# Changing a minibinder against thiamine diphosphokinase

Our target is thiamine diphosphokinase from Eubacteriales.

Target sequence: MEIAIVSNGCIGNLEFLKEAVKKSDYIICADGAARYLMEINVYPDLLVGDLDSIDSLSLKWIQDGDIQLEKFPVNKDMTDTELAIEFAAERMPKKITVFGGTGSRTDHSLGNILLLYKIHQMGIEAHLRDEFNHLMITDDEINVSGRIGQTISVIPIGGSAEGVTLKGLEYPLYNYTIELGSSIGISNRFIEENATIAVKRGILLVIKTEE

Starting binder sequence: MIELDLPGVVGMDAAQVKERTKRVFRETAGARAKLLNVLASKLQIDDDRDLFFIHVIYRDKKTGKRFDQTMWLYVNKKTGTHRVEIRAVMELPR

Structure prediction before any mutation:
């Protein structure tokens, strides 16, 4: 039903990872991210990648667990995260959450964030999380829970977002156009425990932040 | 489910496969389904073989329901052959 993908970016809080992946029905590990799962002693259900970048201890741990492997050579056309998403999508999940997708190189982080749109286009609920951030995406309407005072940002991607309506937030919008590159939707805050974020045309990246 | 074959795809990249898939879908199923989008990604298996992950997002014209049909396209560049597999068909919300 719900799938976790653990990517080989930065995961600075392993207790966060352990608690978060326990809520998943299926765990896909992208290549060298196996080291994080070994540290928290949680076997993935599937390991995807070329296996050449996995450290020897992690590889032995995976082999001892008799974990399913999808081995592919180093690929210029797809990242390991993108490949993991395709294997996840085949299982027809309701939701995919990506961990370890940010925090190393900016280009990889941005690429992984934009993959949320690809997941969304497949009709799958798309999430990316780290210890401090929870990223989501919508091209129509999303309801988001949060604590009163919690920071939430709404950012158009791919172009301007037309007909944006924000309810339950300190700075509400009604049928507003957020132009690409505008900071209007950044650092808003919950004034209720639930917010509604809607857009008539365009794509919105929605980020809840723990401060 | 919409059965599609994709002739003439040997040697194509993902963008070319995407456009070929759009054309074949419209020719084969256009009377009963509206094409909303096609996603295509290429994975090189080895020097001779490619695998494409293809998502065909469409709306059934009779029921109005939307679907994501996942297909895998195997291409053998050495033998000049291809094979299409339908992997999943998922009804989309709304």
């Amino acid at each position: 039903m719900e799938i976790a993908i653990v990517s080989n970016g930065c995961i600075g809080n392993l207790e966060f990872l352990k608690e978060a992946v326990k809520k998943s029905d299926y765990i896909i590990c992208a290549d060298g991210a196996a080291r994080y799962l070994m540290e928290i002693n949680v076997y993935p259900d599937l390991l995807v990648g070329d296996l050449d970048s996995i450290d020897s201890l992690s590889l032995k741990w995976i082999q001892d667990g008799d974990i399913q492997l999808e081995k592919f050579p180093v690929n210029k056309d797809m990242t390991d995260t993108e490949l993991a998403i395709e294997f996840a999508a085949e299982r027809m999940p309701k939701k995919i959450t990506v961990f370890g997708g940010t925090g190393s190189r900016t280009d990889h982080s941005l690429g992984n964030i934009l993959l949320l749109y690809k997941i969304h286009q497949m009709g799958i609920e798309a999430h990316l999380r780290d210890e401090f951030n929870h990223l989501m995406i919508t091209d129509d309407e999303i309801n988001v829970s949060g604590r009163i005072g919690q920071t939430i940002s709404v950012i158009p991607i791919g172009g301007s977002a037309e007909g944006v309506t924000l309810k339950g937030l300190e700075y509400p919008l009604y049928n507003y156009t957020i132009e690409l590159g505008s900071s209007i939707g950044i650092s808003n805050r919950f004034i209720e425990e639930n917010a509604t974020i809607a857009v008539k045309r365009g794509i919105l990246l929605v980020i809840k932040t723990e401060e | 489910m919409i059965e599609l074959d994709l002739p003439g795809v040997v040697g194509m990249d993902a963008a070319q496969v995407k456009e070929r898939t759009k054309r074949v879908f419209r020719e084969t199923a256009g009377a009963r389904a509206k094409l909303l989008n096609v996603l295509a990604s290429k994975l090189q298996i080895d020097d001779d073989r490619d695998l494409f992950f293809i998502h065909v997002i469409y709306r059934d014209k009779k029921t109005g329901k939307r679907f994501d049909q996942t297909m895998w396209l195997y291409v053998n560049k050495k033998t000049g052959t291809h094979r299409v597999e339908i992997r999943a068909v998922m009804e989309l919300p709304r």

Every structure and binding outcome here is computed rather than measured.

Round 1. Honestly, L39→Y, on the binder's first strand, looks like a big step backward in predicted binding. Leucine rests against target Q121, while tyrosine hydrogen-bonds to it. Meanwhile binder S41 loses its hydrogen bond to target K118, and binder L92 leaves target G123. Perhaps the ring is too bulky. The starting sequence remains our working design.

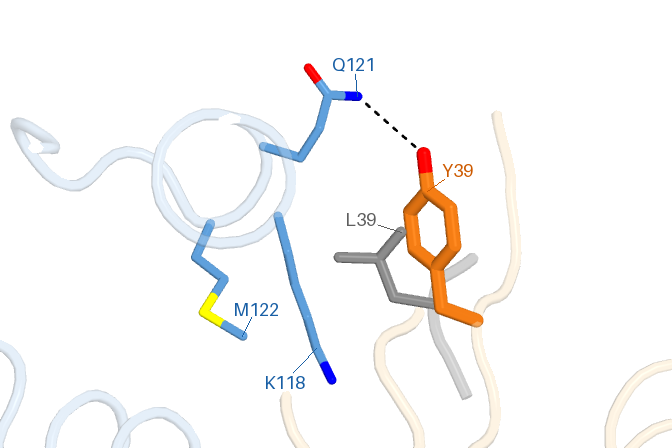
L39→Y is shown near target K118, Q121 and M122, with the old side chain gray, the new one orange and target residues blue. The close-ups each come from a single predicted structure, whose polar contacts are dashed; the text follows the consensus of the predictions, so the two can differ.

Round 2. Under L43→I, further along that strand, the interface is predicted to become stronger. Both side chains touch target F72, N75 and L83, so the contacts don't explain the gain, though isoleucine's branching near the backbone generally suits strands. We keep it.

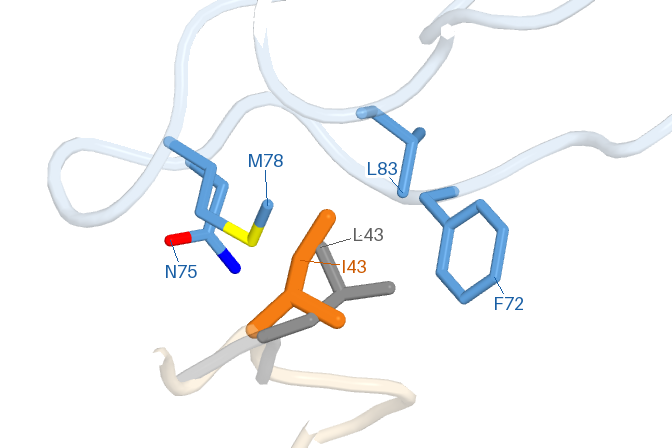
L43→I is shown with target F72, N75, M78 and L83.

Round 3. We assess S41→T, also on the first strand, and predict weaker binding than the working design's. Threonine keeps serine's contact with target M78 and hydrogen bond to K118. Nearby, binder I45 gains target F72, but binder K42 loses its salt bridge to target D77, and binder I43 leaves target N75 and L83. The added methyl may nudge the strand. Serine stays.

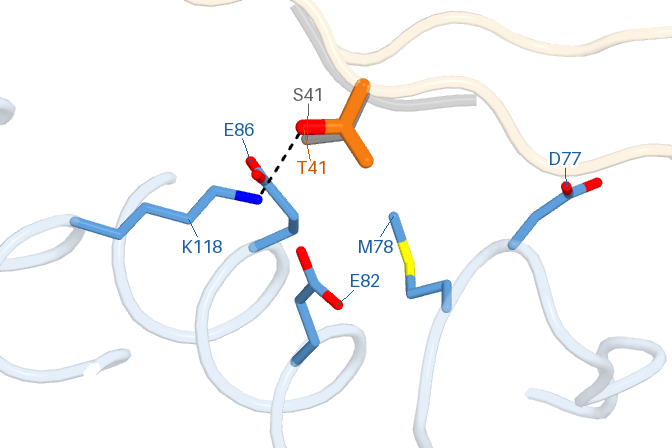
S41→T appears with target D77, M78, E82, E86 and K118.

Round 4. T70→M, on the third strand, is likely beneficial for binding, relative to the working design. Threonine has no lasting partner, whereas methionine reaches A89 on a target helix, plausibly adding hydrophobic contact. Binder I45 also settles against target F72. We carry this forward.

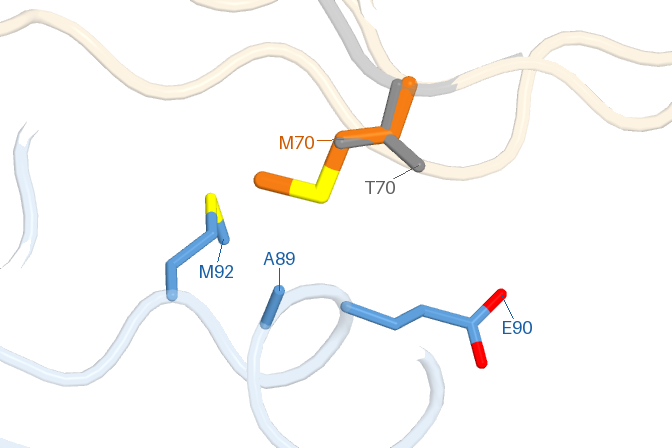
T70→M is drawn beside target A89, E90 and M92.

Round 5. Predicted affinity after R87→Y, on the fourth strand, is sharply reduced. Arginine lies against target E90 and forms a salt bridge that neutral tyrosine cannot make. That may be the cause, but the variant cannot be placed reliably on the target, so its contacts are unknown. We keep arginine.

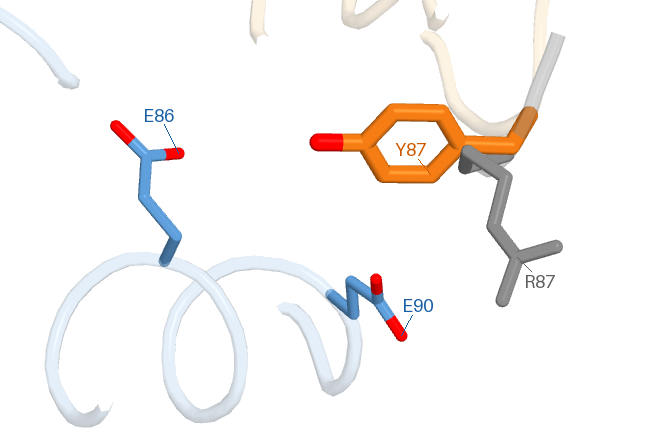
R87→Y is shown with target E86 and E90.

Round 6. Honestly, L92→V, in a loop near the binder's end, looks like a wash in the predictions. Both residues touch target G123, so the shorter side chain apparently suffices. Leucine stays.

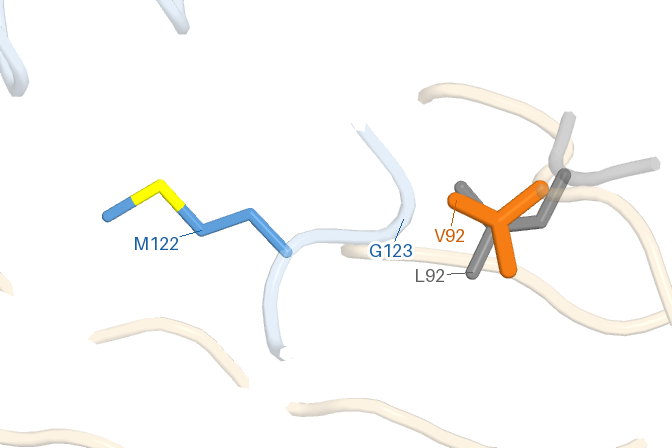
L92→V appears beside target M122 and G123.

Round 7. Under L39→A, the modelled interface becomes much weaker. Alanine gives up leucine's contact with target Q121 and finds no steady replacement. Binder S41, I45 and L92 also lose their links to target K118, F72 and G123, respectively, suggesting that leucine helps seat a wider surface. We discard the change.

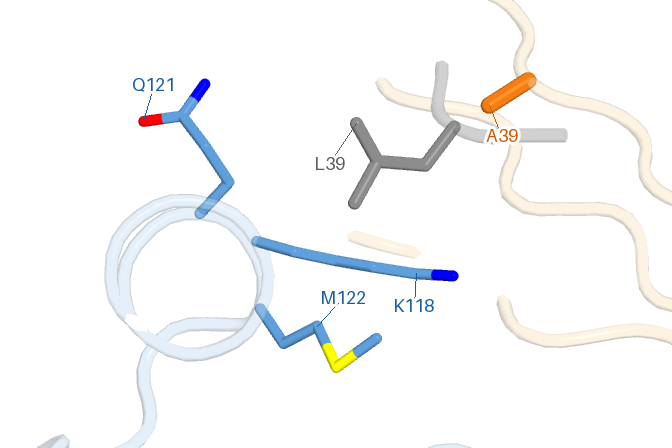
L39→A is drawn with target K118, Q121 and M122.

Round 8. We assess L39→V, and the variant is predicted to bind far less strongly than the working design. Valine also fails to hold target Q121, and binder L92 again leaves target G123. Being hydrophobic seems insufficient without leucine's reach, so leucine stays.

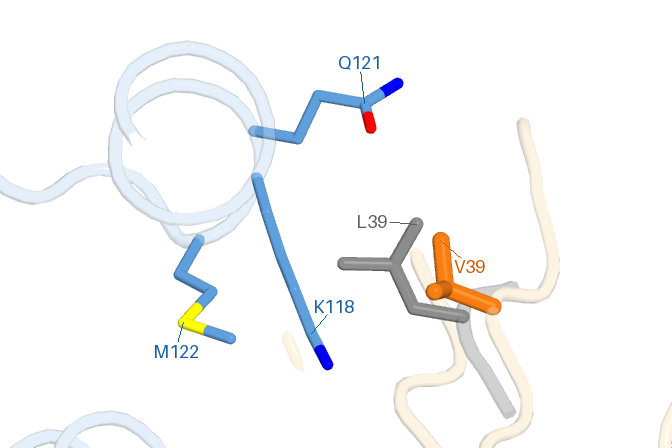
L39→V is shown beside target K118, Q121 and M122.

Round 9. M70→H is expected to be very detrimental to binding, relative to the working design. Histidine still touches target A89, though binder I45 loses target F72. A rigid, polar ring may suit alanine's methyl group less well than flexible methionine does. We retain methionine.

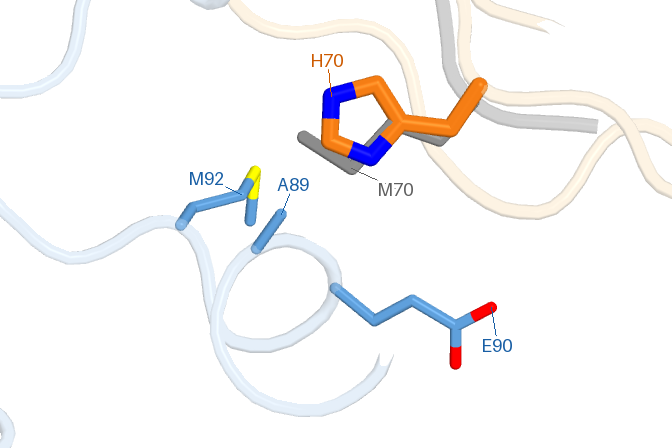
M70→H appears with target A89, E90 and M92.

Round 10. Computed affinity after D68→N, on the third strand, is improved. Aspartate only grazes target M122, while asparagine hydrogen-bonds to its backbone, perhaps because an amide can donate a hydrogen bond where a carboxylate cannot. Binder Q44 gains a backbone hydrogen bond to target D77, although binder I43 leaves target L83. We adopt the change.

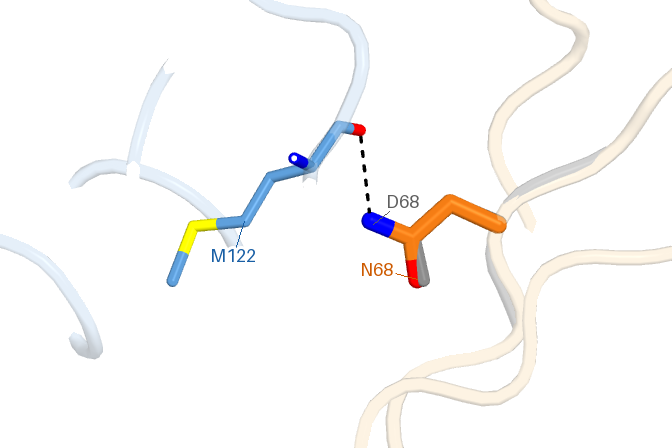
D68→N is drawn beside target M122.

Round 11. K42→Q, on the first strand, honestly looks like a wash for predicted binding. Lysine and glutamine both merely brush target D77 and M78. Binder Q44 loses its bond to target D77 at no evident cost. Lysine stays.

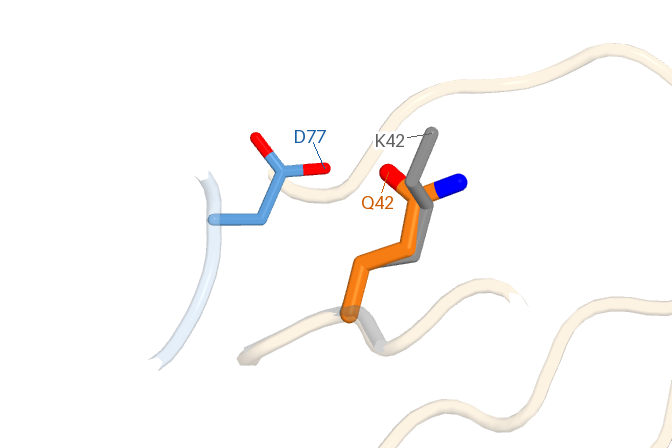
K42→Q is shown with target D77.

Round 12. Under I57→V, on the second strand, the predicted interface becomes neither stronger nor weaker. Isoleucine skims target Q121 and M122, and valine only Q121, so there is probably little packing to lose. Binder Q44 again lets go of target D77. We keep isoleucine.

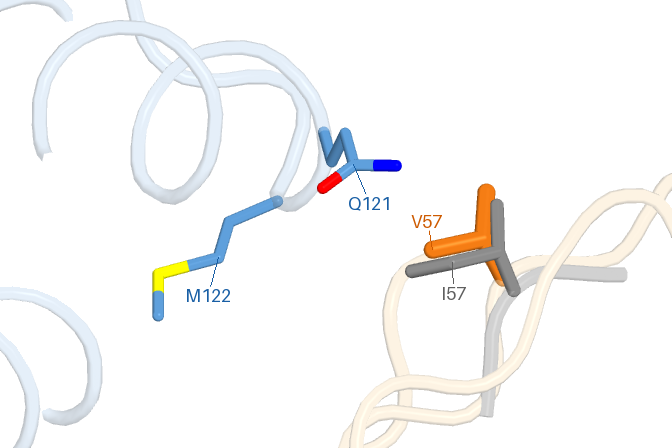
I57→V appears beside target Q121 and M122.

Round 13. We assess L51→M, also on the second strand, and predict binding about as strong as the working design's. Either hydrophobic side chain lies against F72, on a target strand, and apparently serves equally well. Leucine remains.

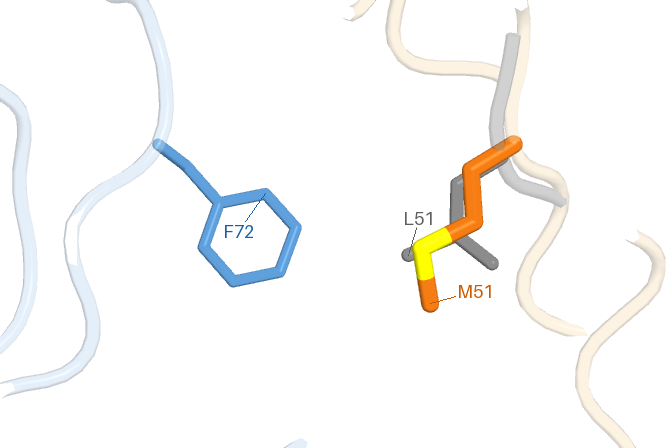
L51→M is drawn with target F72.

Round 14. F53→K, on the same strand, is likely detrimental to binding, relative to the working design. Phenylalanine spans target M78, L83 and E86, while lysine keeps only E86. Binder S41 also leaves target M78, and binder Q44 loses its bond to target D77. A positive charge near glutamate seemingly cannot replace the ring's hydrophobic coverage. We keep phenylalanine.

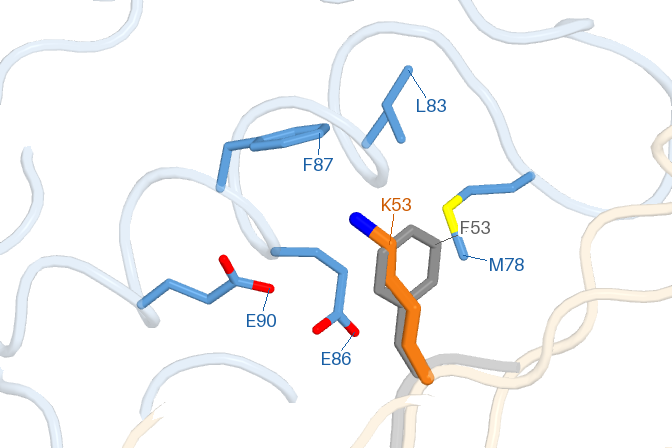
F53→K is shown with target M78, L83, E86, F87 and E90.

Round 15. Predicted affinity after M90→Y, on the fourth strand, is reduced. Both side chains contact target loop residues M92 and I124. Binder L39 gains target M122, but binder W72 stops resting against target E90, so the stiffer ring may shift the surrounding fit. Methionine stays.

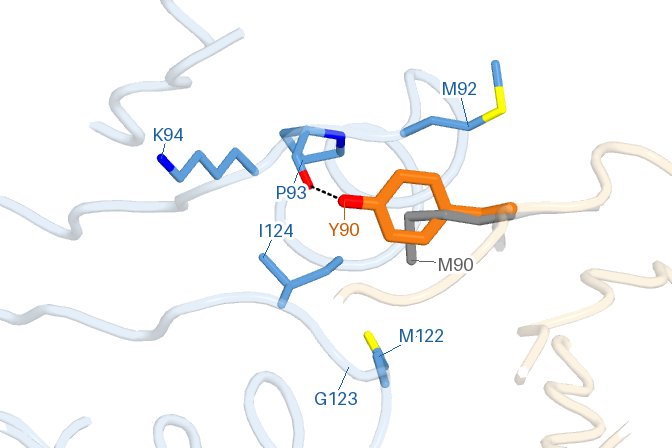
M90→Y appears with target M92, P93, K94, M122, G123 and I124.

Round 16. Honestly, L39→M looks like a wash in the calculations. Methionine keeps target Q121 and adds K118 and M122, without evident benefit. Taken with alanine, valine and tyrosine, this suggests a need for hydrophobic reach without a bulky ring. We stay with leucine.

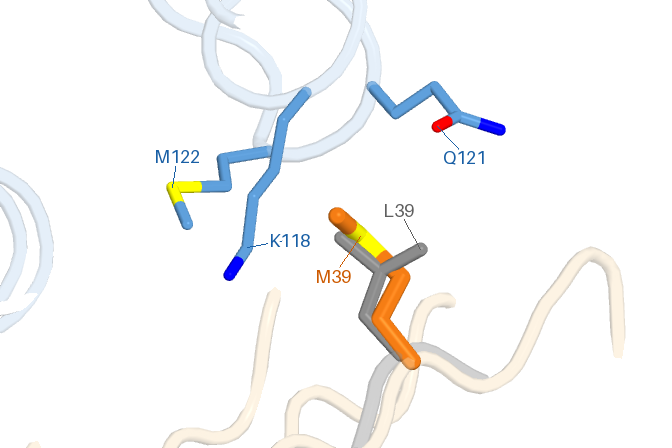
L39→M is drawn beside target K118, Q121 and M122.

Round 17. Under S41→T, now with binder M70 and N68 present, the modelled interface is about as strong as the working design's. Contact with target M78 and the hydrogen bond to K118 persist, while binder Q44 loses its bond to target D77. The cost in round 3 apparently depends on the surrounding design. Serine stays.

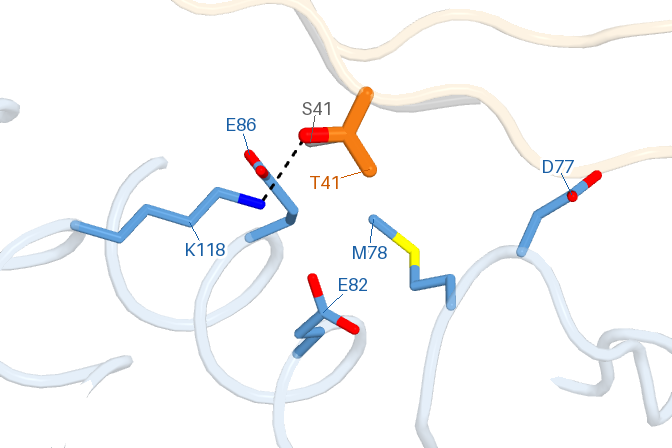
S41→T is shown with target D77, M78, E82, E86 and K118.

Round 18. We assess H55→I, on the second strand, and predict far weaker binding than the working design's. Isoleucine still touches target M122, as binder I57 now does, but cannot make histidine's hydrogen bond to target E86. Binder W72 also loses both its hydrogen bond and its packing with target E90. These helical glutamates seem to need polar partners, and we keep histidine.

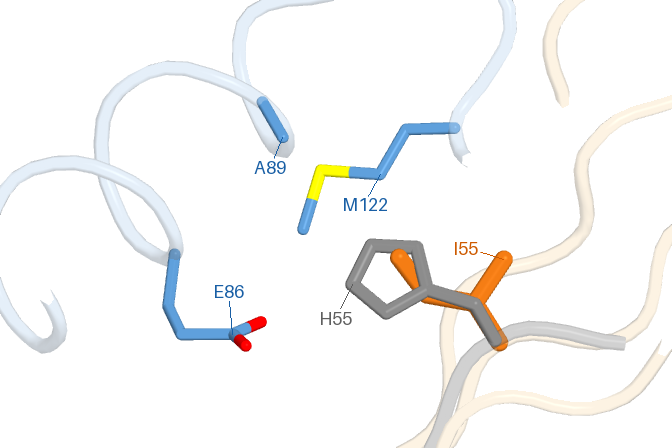
H55→I appears beside target E86, A89 and M122.

Our best design is therefore L43→I + T70→M + D68→N. It is predicted to be far better than the start, with a confidently modelled interface.

Final binder sequence: MIELDLPGVVGMDAAQVKERTKRVFRETAGARAKLLNVLASKIQIDDDRDLFFIHVIYRDKKTGKRFNQMMWLYVNKKTGTHRVEIRAVMELPR

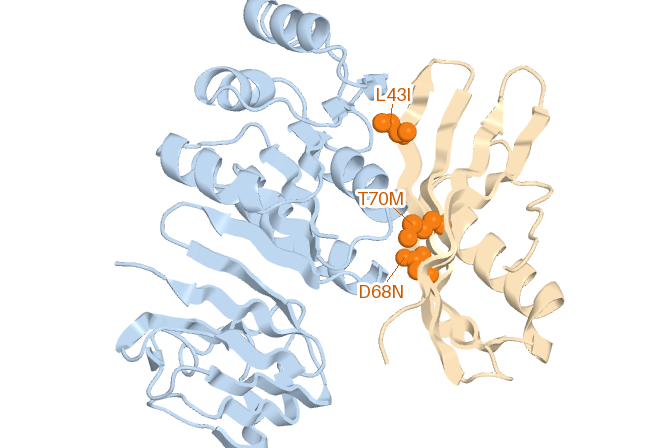
The final complex shows the target in pale blue and the binder in pale orange, with the changed side chains as orange spheres.

So what does this target want? The predictions favor a face of strands that mixes hydrophobic packing with well-placed polar groups. For packing, they favor leucine or methionine at binder position 39 against target Q121, isoleucine at 43 and leucine or methionine at 51 against target F72, and phenylalanine at 53 across target M78, L83 and E86. Flexible methionines suit binder position 70, by target A89, and position 90, by target M92 and I124.

For polar contacts, they favor a small hydroxyl side chain at binder position 41 for target K118, histidine at 55 for target E86, and asparagine at 68 for the backbone of target M122. Target E90 pairs with binder R87 and with binder W72, which we never vary.

The predictions argue against short side chains or tyrosine at binder position 39, lysine at 53, isoleucine at 55, histidine at 70, and tyrosine at 87 or 90. Binder positions 42, 51, 57 and 92 tolerate the modest changes tried, with no predicted gain.